A threonine lying in a run of small, mostly hydroxyl-bearing residues on a beta strand is the most distinctive residue of this site on the DUF6360 family protein from Halobacteria. Aspartates flank that strand, and hydrophobic side chains lie along it. The structures and binding effects described here all came from computation, and none was measured.

Target: MAGRLLDVTASTTLDHVQGSVRGADWTDEGVGVLDVYTPRDDPDAVVLAFELDPADQAHVDQHMDRLRLSPDRARDLAAALESAAGETRDVTRPRRLGD

Starting minibinder, 94 residues: MKKIKVKEKGNYYYLESDNWKGRVGKKKKPFRLRLSYPIKNGLYQSFYAEGEYSIELVEKFLDYLEEKGIIIKTKKEKDELKKIAKKILKEEEQ

Here is the predicted structure of the unmutated complex.
């Protein structure tokens, strides 16, 4: 009976997301994953969770950065993402943040 | 025969099977498990658990996934994942 209580987070994951973590005088860059989910203990929230693959990082170790949004703010982000994606379709410009 | 391909890199074991992939953390605090099932290119349905380091967590996680009919299809794959978790437990105890 007690052994059946397991909290599993089910999420949609974007794989192979490029990202960076910047400190005062260092930067870790690489590939990570972005998870999107609704937490069980707060069903009125949407969580974005990002983690750089820690195997290749010099400064960060096991970590996960979490952003918690209301449903309305999540919808705002979705619209912003759609708009930005539309802007980049025909553009061959050289950078986003220093590519 | 379905076999789990295992690569060890840094603080993780990376697992791959026919239609899922996984990552098992070596550290205890927190001990992290992730298995992912592809939806389409670059998108996954993922299942993640973390907590205190224990084989019981691994066993419960695998039972949950099997009940969902999502990723692990054979007893052999379940047994192999349990071996990996037990190895992690022993290395942390030493």
């Amino acid at each position: 009976m007690a052994g059946r209580l397991l909290d599993v987070t089910a999420s949609t994951t974007l794989d192979h997301v490029q990202g960076s973590v910047r400190g005062a005088d260092w930067t870790d860059e690489g590939v990570g994953v972005l998870d999107v989910y609704t937490p069980r203990d707060d069903p009125d929230a949407v969580v974005l969770a990002f983690e750089l693959d820690p195997a290749d990082q010099a400064h960060v170790d096991q970590h996960m950065d979490r952003l918690r949004l209301s449903p309305d703010r999540a919808r705002d982000l979705a619209a912003a993402l759609e708009s930005a994606a539309g802007e980049t379709r025909d553009v061959t410009r050289p950078r986003r943040l220093g590519d | 025969m379905k076999k789990i391909k295992v690569k060890e890199k840094g603080n993780y074991y990376y697992l791959e099977s026919d239609n899922w992939k996984g990552r098992v953390g070596k550290k205890k605090k927190p001990f992290r498990l992730r298995l992912s099932y592809p939806i389409k290119n670059g998108l996954y349905q993922s299942f993640y658990a973390e907590g205190e380091y224990s084989i019981e967590l691994v066993e419960k996680f695998l039972d949950y996934l099997e009940e969902k009919g999502i990723i692990i299809k054979t007893k052999k794959e379940k047994d192999e994942l349990k071996k990996i978790a037990k190895k992690i437990l022993k290395e942390e105890e030493q």

In the starting model, the binder's fifth strand paired backbone to backbone with the target's Thr9, Ser11 and Thr13. Its first helix covered the target's Leu6 and Val8, while its Lys21, Arg23 and Arg34 formed salt bridges to the target's Asp15, Glu51 and Asp35, respectively. All mutations were in the binder, and each mutant was built on and compared with the best design so far.

The first mutant, F47Y with I55L, was predicted to be neutral. Tyrosine kept the aromatic ring and lay against the target's Val8 and Ala10 just as phenylalanine had, while helix position 55 made no lasting contact either way. The starting design stayed in place.

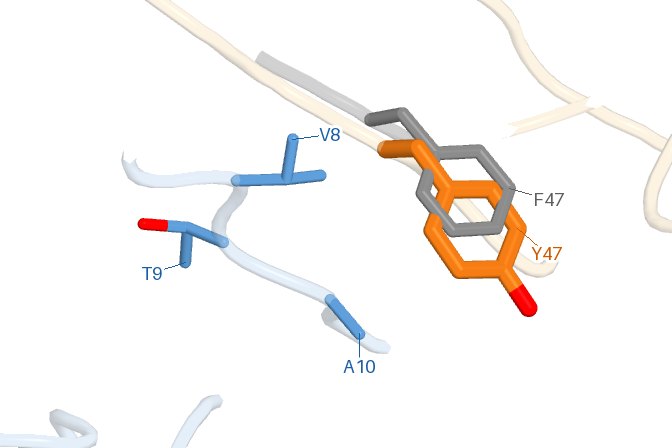
F47Y beside the target's Val8, Thr9 and Ala10, with the old side chain gray, the new one orange and target residues blue. Each close-up shows one of several predicted models, with close polar atoms joined by dashes; the description keeps to bonds found in a majority of the models.

K27S with S46L was predicted to be strongly deleterious, leaving no reliable binding mode. The binder's Lys27 had reached from a loop to the target's Asp61. Its Ser46 had paired with the target's Ser11 backbone and hydrogen bonded to Thr13. Leucine is bulkier and has no hydroxyl, so it may have fitted poorly there, though the lost charge could also have mattered.

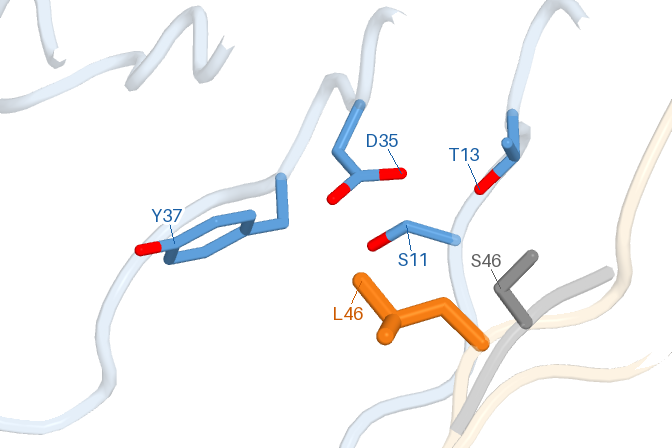
S46L with the target's Ser11, Thr13, Asp35 and Tyr37.

Combining K27S, G42Y, Y44N and S46I also gave a strongly deleterious prediction. The binder's Gly42, Tyr44 and Ser46 had paired with the backbone of the target's Asp15, Thr13 and Ser11, respectively. Replacing a flexible glycine, an aromatic ring and a small hydroxyl together plausibly disturbed that pairing, but the complex was too uncertain to show how.

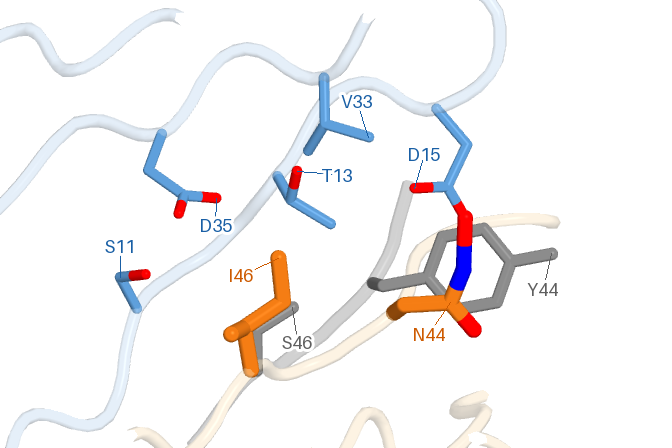
S46I and Y44N with the target's Ser11, Thr13, Asp15, Val33 and Asp35.

K9R, L43Y, Q45E and L57A together were predicted to be deleterious. The binder's Arg9 bridged to the target's Asp53 instead of Asp56, and Tyr43 covered the target's Thr12 as well as Leu14. However, Glu45 lost the hydrogen bond that glutamine had made to the target's Ser11 backbone, and the binder's Phe47 left the target's Val8. New contacts around the target's Leu5, including one from the shortened Ala57, apparently did not compensate.

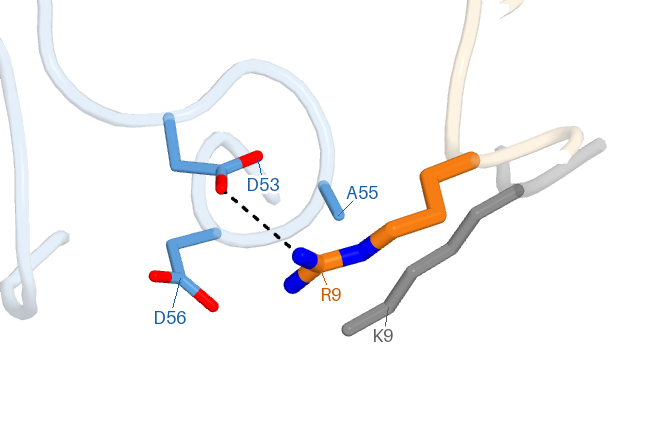
K9R near the target's Asp53, Ala55 and Asp56.

For R23F, Y44S, A49N and F61R, the predicted effect was strongly deleterious, and the binder found no dependable placement. The mutations removed the charge facing the target's Glu51 and the ring against its Asp15. They also put arginine where phenylalanine had covered the target's Leu6 and Val8, probably a poor match for those nonpolar side chains. The binder's Ala49 had only grazed the target's Asp7.

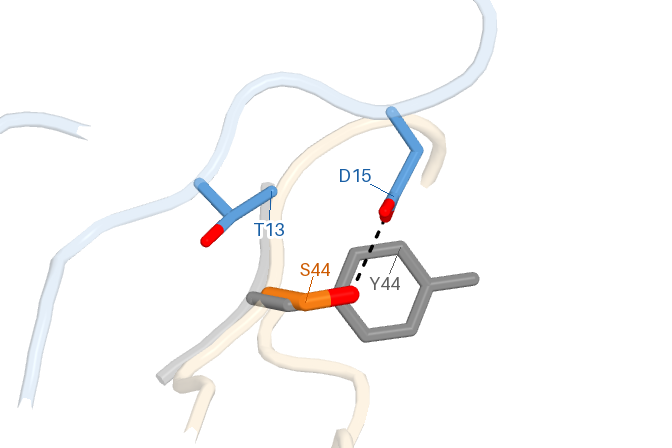
Y44S beside the target's Thr13 and Asp15.

The pair R32L and Q45Y was predicted to be deleterious. Leucine still rested against the target's Gln62, but Tyr45 lost glutamine's hydrogen bond to the target's Ser11 backbone. The binder shifted, and its Glu50 gained a backbone bond to the target's Asp7 while bringing their negative charges close. Both Gln45 replacements had now lost the same bond, suggesting that the amide was useful.

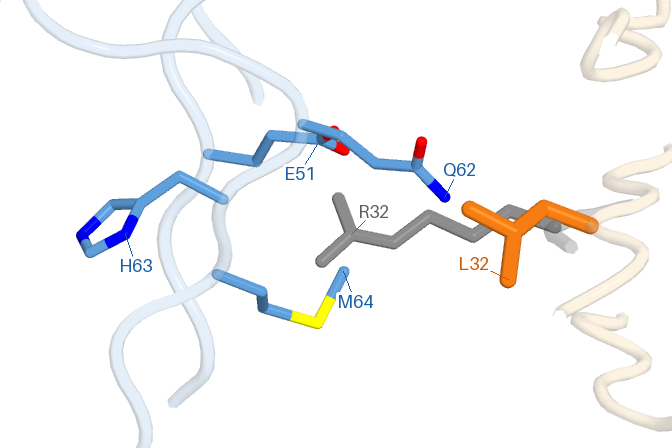
R32L among the target's Glu51, Gln62, His63 and Met64.

A strongly deleterious prediction followed K21E, R23V, S46A and L57M, with no trustworthy complex to inspect. The charge facing the target's Asp15 was reversed, the one facing Glu51 was removed, and the residue on Leu6 was exchanged. Alanine at binder position 46 was unlikely to crowd anything, but it could not offer serine's hydroxyl to the target's Thr13.

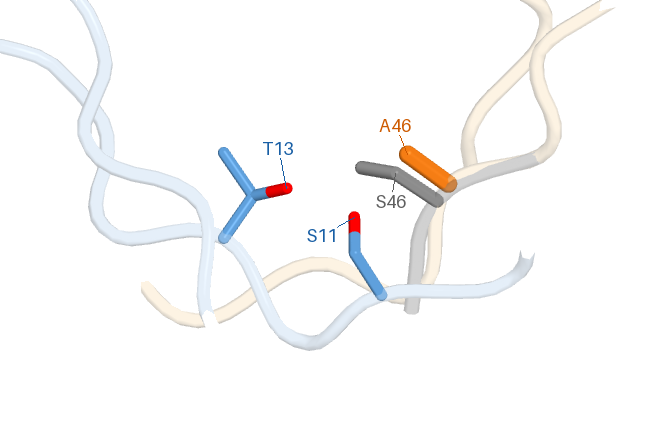
S46A with the target's Ser11 and Thr13.

K9F plus L43F was predicted to be deleterious, and the binding mode was again unresolved. Phenylalanine could not replace the salt bridge from the binder's Lys9 to the target's Asp56. A rigid ring may also have fitted the target's Leu14 less well than the binder's Leu43 had.

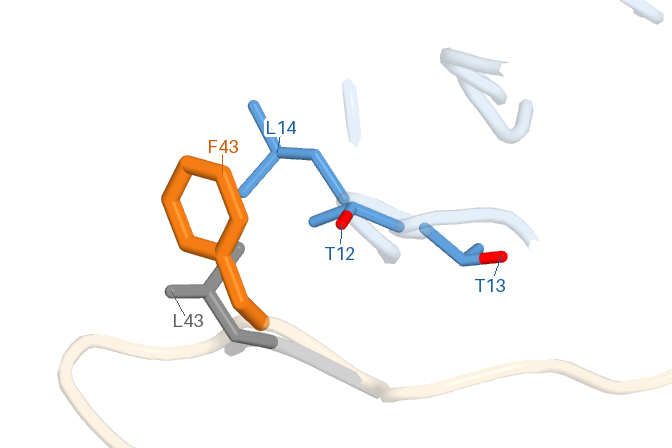
L43F alongside the target's Thr12, Thr13 and Leu14.

Y48E with K68R was predicted to be beneficial, and this became the best design so far. The binder's Glu48 kept the backbone bond to the target's Thr9, and Glu50 added one to the target's Asp7, extending the strand pairing. The binder's Lys9 left the target's Ala55 and now bridged to Asp53, while Phe47 lost the target's Val8. Position 68 made no persistent contact before or after. The longer pairing may have helped, although it had also appeared in deleterious mutants.

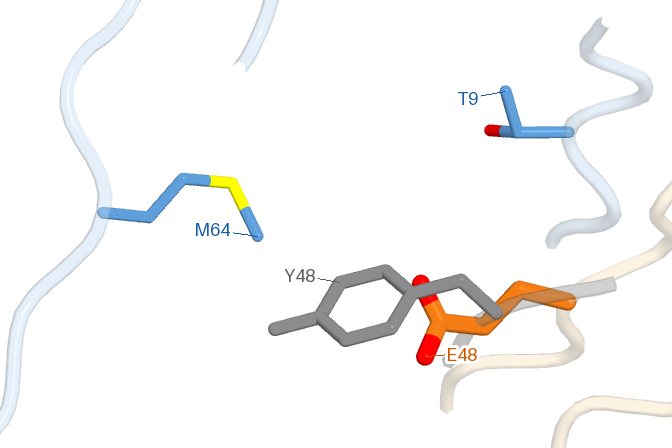
Y48E near the target's Thr9 and Met64.

On that new background, Y64I and R68H were predicted to be deleterious. The binder's Ile64 touched the target's Leu6 as well as Val8, where tyrosine had touched only Val8, and His68 stayed off the interface. The binder's Lys9 returned to the target's Asp56, and Arg34 gained a hydrogen bond to the target's Thr13. The backbone bond to the target's Asp7 disappeared, which may have offset those gains.

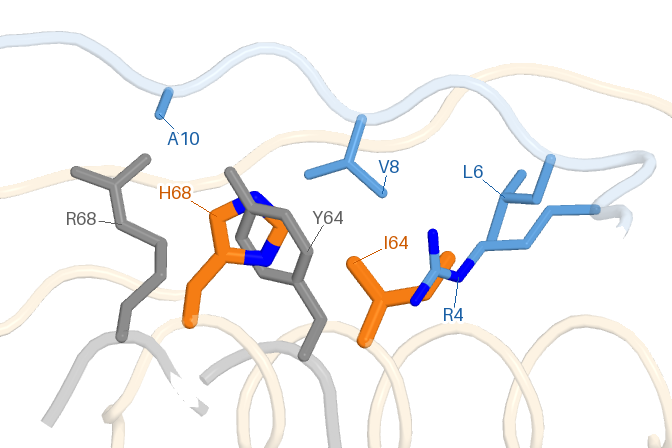
Y64I and R68H with the target's Arg4, Leu6, Val8 and Ala10.

Next came Y14W, E48Y, A49F and E50H, predicted to be strongly deleterious. The restored Tyr48 lay on the target's Thr9 and hydrogen bonded to its Asp35. The binder's Phe49 covered the target's Leu6 and Val8, which alanine had only brushed, His50 kept the backbone pairing, and Trp14 made no stable contact. The binder's Phe47 regained the target's Val8 as Tyr64 lost it. These mostly richer contacts did not explain the outcome.

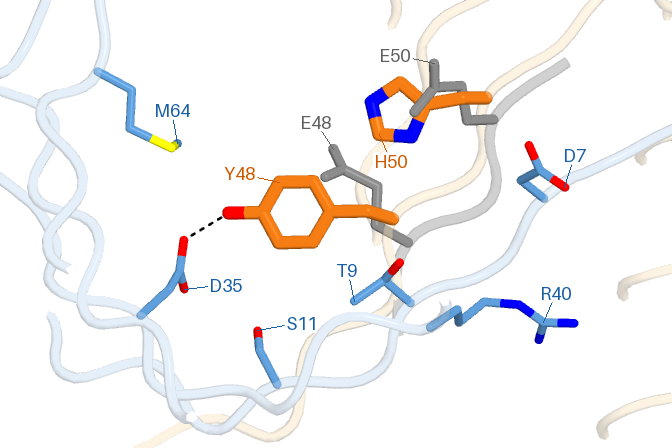
E48Y and E50H with the target's Asp7, Thr9, Ser11, Asp35, Arg40 and Met64.

K21R, N41K, F47Y and D79E were predicted to be beneficial as a set, and all four were carried forward. The binder's Arg21 preserved the salt bridge to the target's Asp15, and Tyr47 reached the target's Val8 in addition to Ala10. Positions 41 and 79 had no consistent contacts. The gain came although the binder's Glu48 approached the target's like-charged Asp35 and the bond to the target's Asp7 was lost. F47Y had earlier been part of a neutral mutant, so it could not be credited alone.

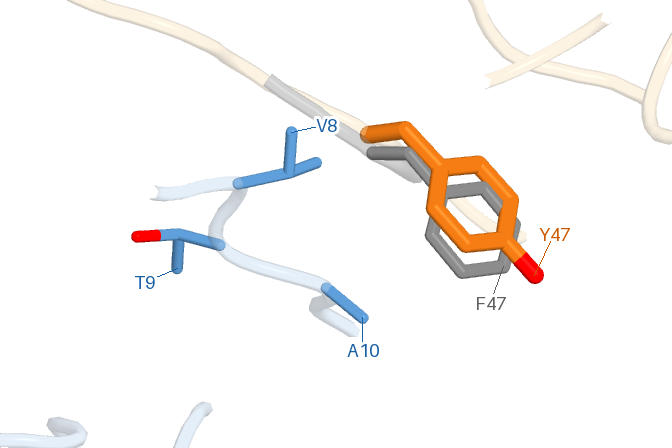
F47Y against the target's Val8, Thr9 and Ala10.

The mutant carrying K9E, Y44R, E48D and E56Q was predicted to be deleterious. The binder's Arg44 added a salt bridge to the target's Asp15, the shorter Asp48 avoided the target's Asp35, and position 56 remained out of contact. But Glu9 turned attraction to the target's Asp53 into likely repulsion, and the binder's Tyr12 lost its hydrogen bond and packing with the target's Glu51. Those losses probably outweighed the gains.

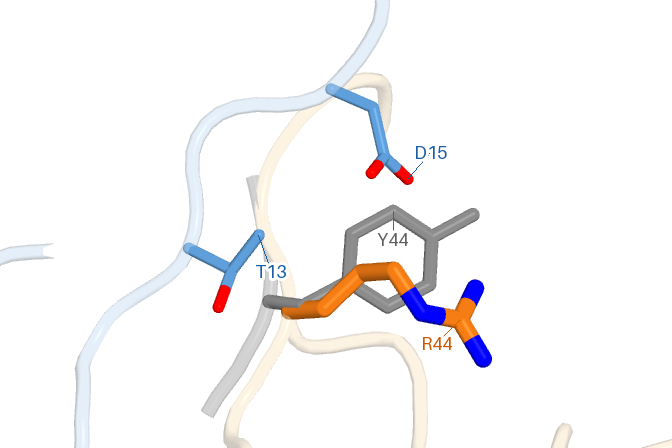
Y44R next to the target's Thr13 and Asp15.

With Y44V and K60E, the prediction was also deleterious. Valine kept the backbone pairing and sat on the target's Thr13, but no longer reached Asp15 as the ring had. Glu60 gave up lysine's faint contact with the target's Arg4, while the binder's Leu57 settled onto the target's Leu6. The shorter reach at position 44 was one possible cause.

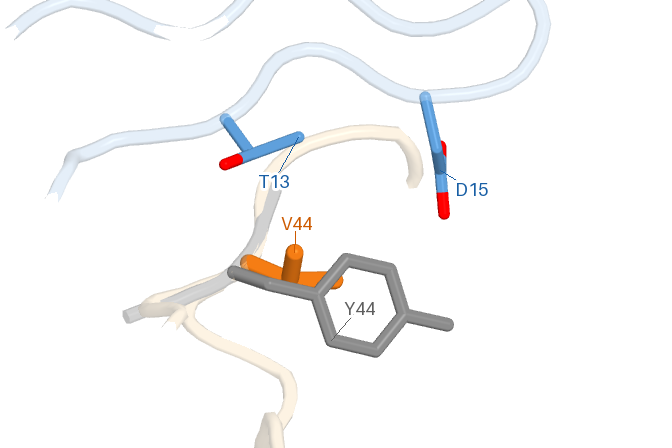
Y44V with the target's Thr13 and Asp15.

L43H together with Y64F was predicted to be deleterious. The binder's His43 still lay on the target's Thr12 and Leu14, Phe64 still covered the target's Val8, and the like-charge contact with the target's Asp35 vanished. The contacts offered no clear explanation, though histidine is a more polar partner for leucine.

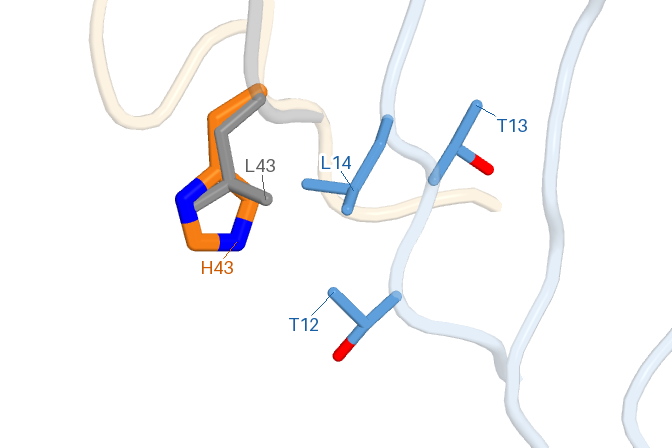
L43H over the target's Thr12, Thr13 and Leu14.

R21E, R34K, Y44W and K60Y were jointly predicted to be strongly deleterious. The binder's Trp44 added a hydrogen bond to the target's Asp15, and Tyr60 packed against the target's Leu6 and bonded to its backbone. Yet Glu21 and Lys34 lost the salt bridges to the target's Asp15 and Asp35, and the binder's Tyr12 left the target's Glu51. Extra aromatic contact seemingly could not replace that polar network.

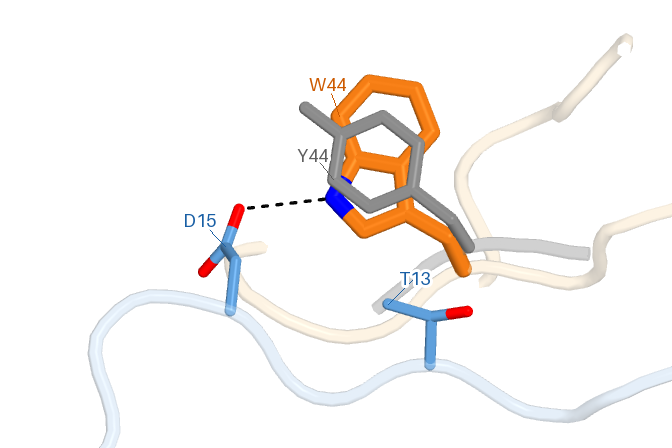
Y44W beside the target's Thr13 and Asp15.

The best design overall therefore carried K21R, N41K, F47Y, Y48E, K68R and D79E. It had a confidently modelled interface and was predicted to be a large improvement on the start.

Final sequence: MKKIKVKEKGNYYYLESDNWRGRVGKKKKPFRLRLSYPIKKGLYQSYEAEGEYSIELVEKFLDYLEERGIIIKTKKEKEELKKIAKKILKEEEQ

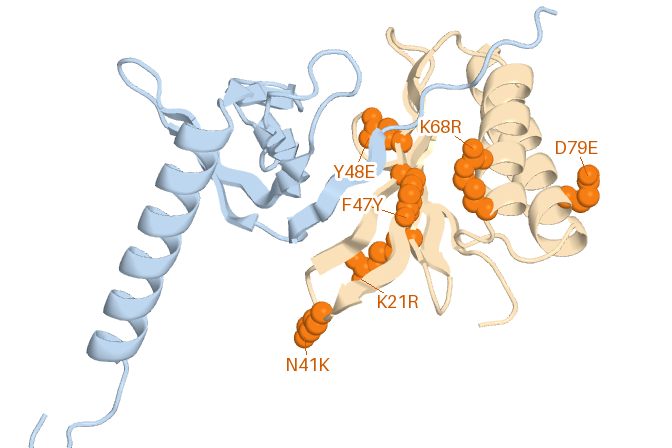
The final complex, with the target pale blue, the binder pale orange and side chains that differ from the start as orange spheres.

Although no mutation was tested alone, the predictions favored a binder whose residues 42 to 48 paired with the target from Asp15 back to Thr9. Along that stretch they favored flexible Gly42, aliphatic Leu43 on the target's Thr12 and Leu14, Tyr44 against its Asp15, the Gln45 amide at its Ser11 backbone, and the small Ser46 hydroxyl at its Thr13. Glu48 was tolerated despite the target's nearby Asp35. Aromatic side chains at binder positions 47, 61 and 64 covered the target's Leu6, Val8 and Ala10.

Around this core, the predictions favored positive side chains at binder positions 9, 21, 23 and 34, facing the target's Asp53, Asp15, Glu51 and Asp35, respectively, with the binder's Tyr12 also holding the target's Glu51. They argued against removing or reversing those charges, replacing the binder's Ser46 with a nonpolar residue, or adding bulky rings at the expense of existing polar contacts.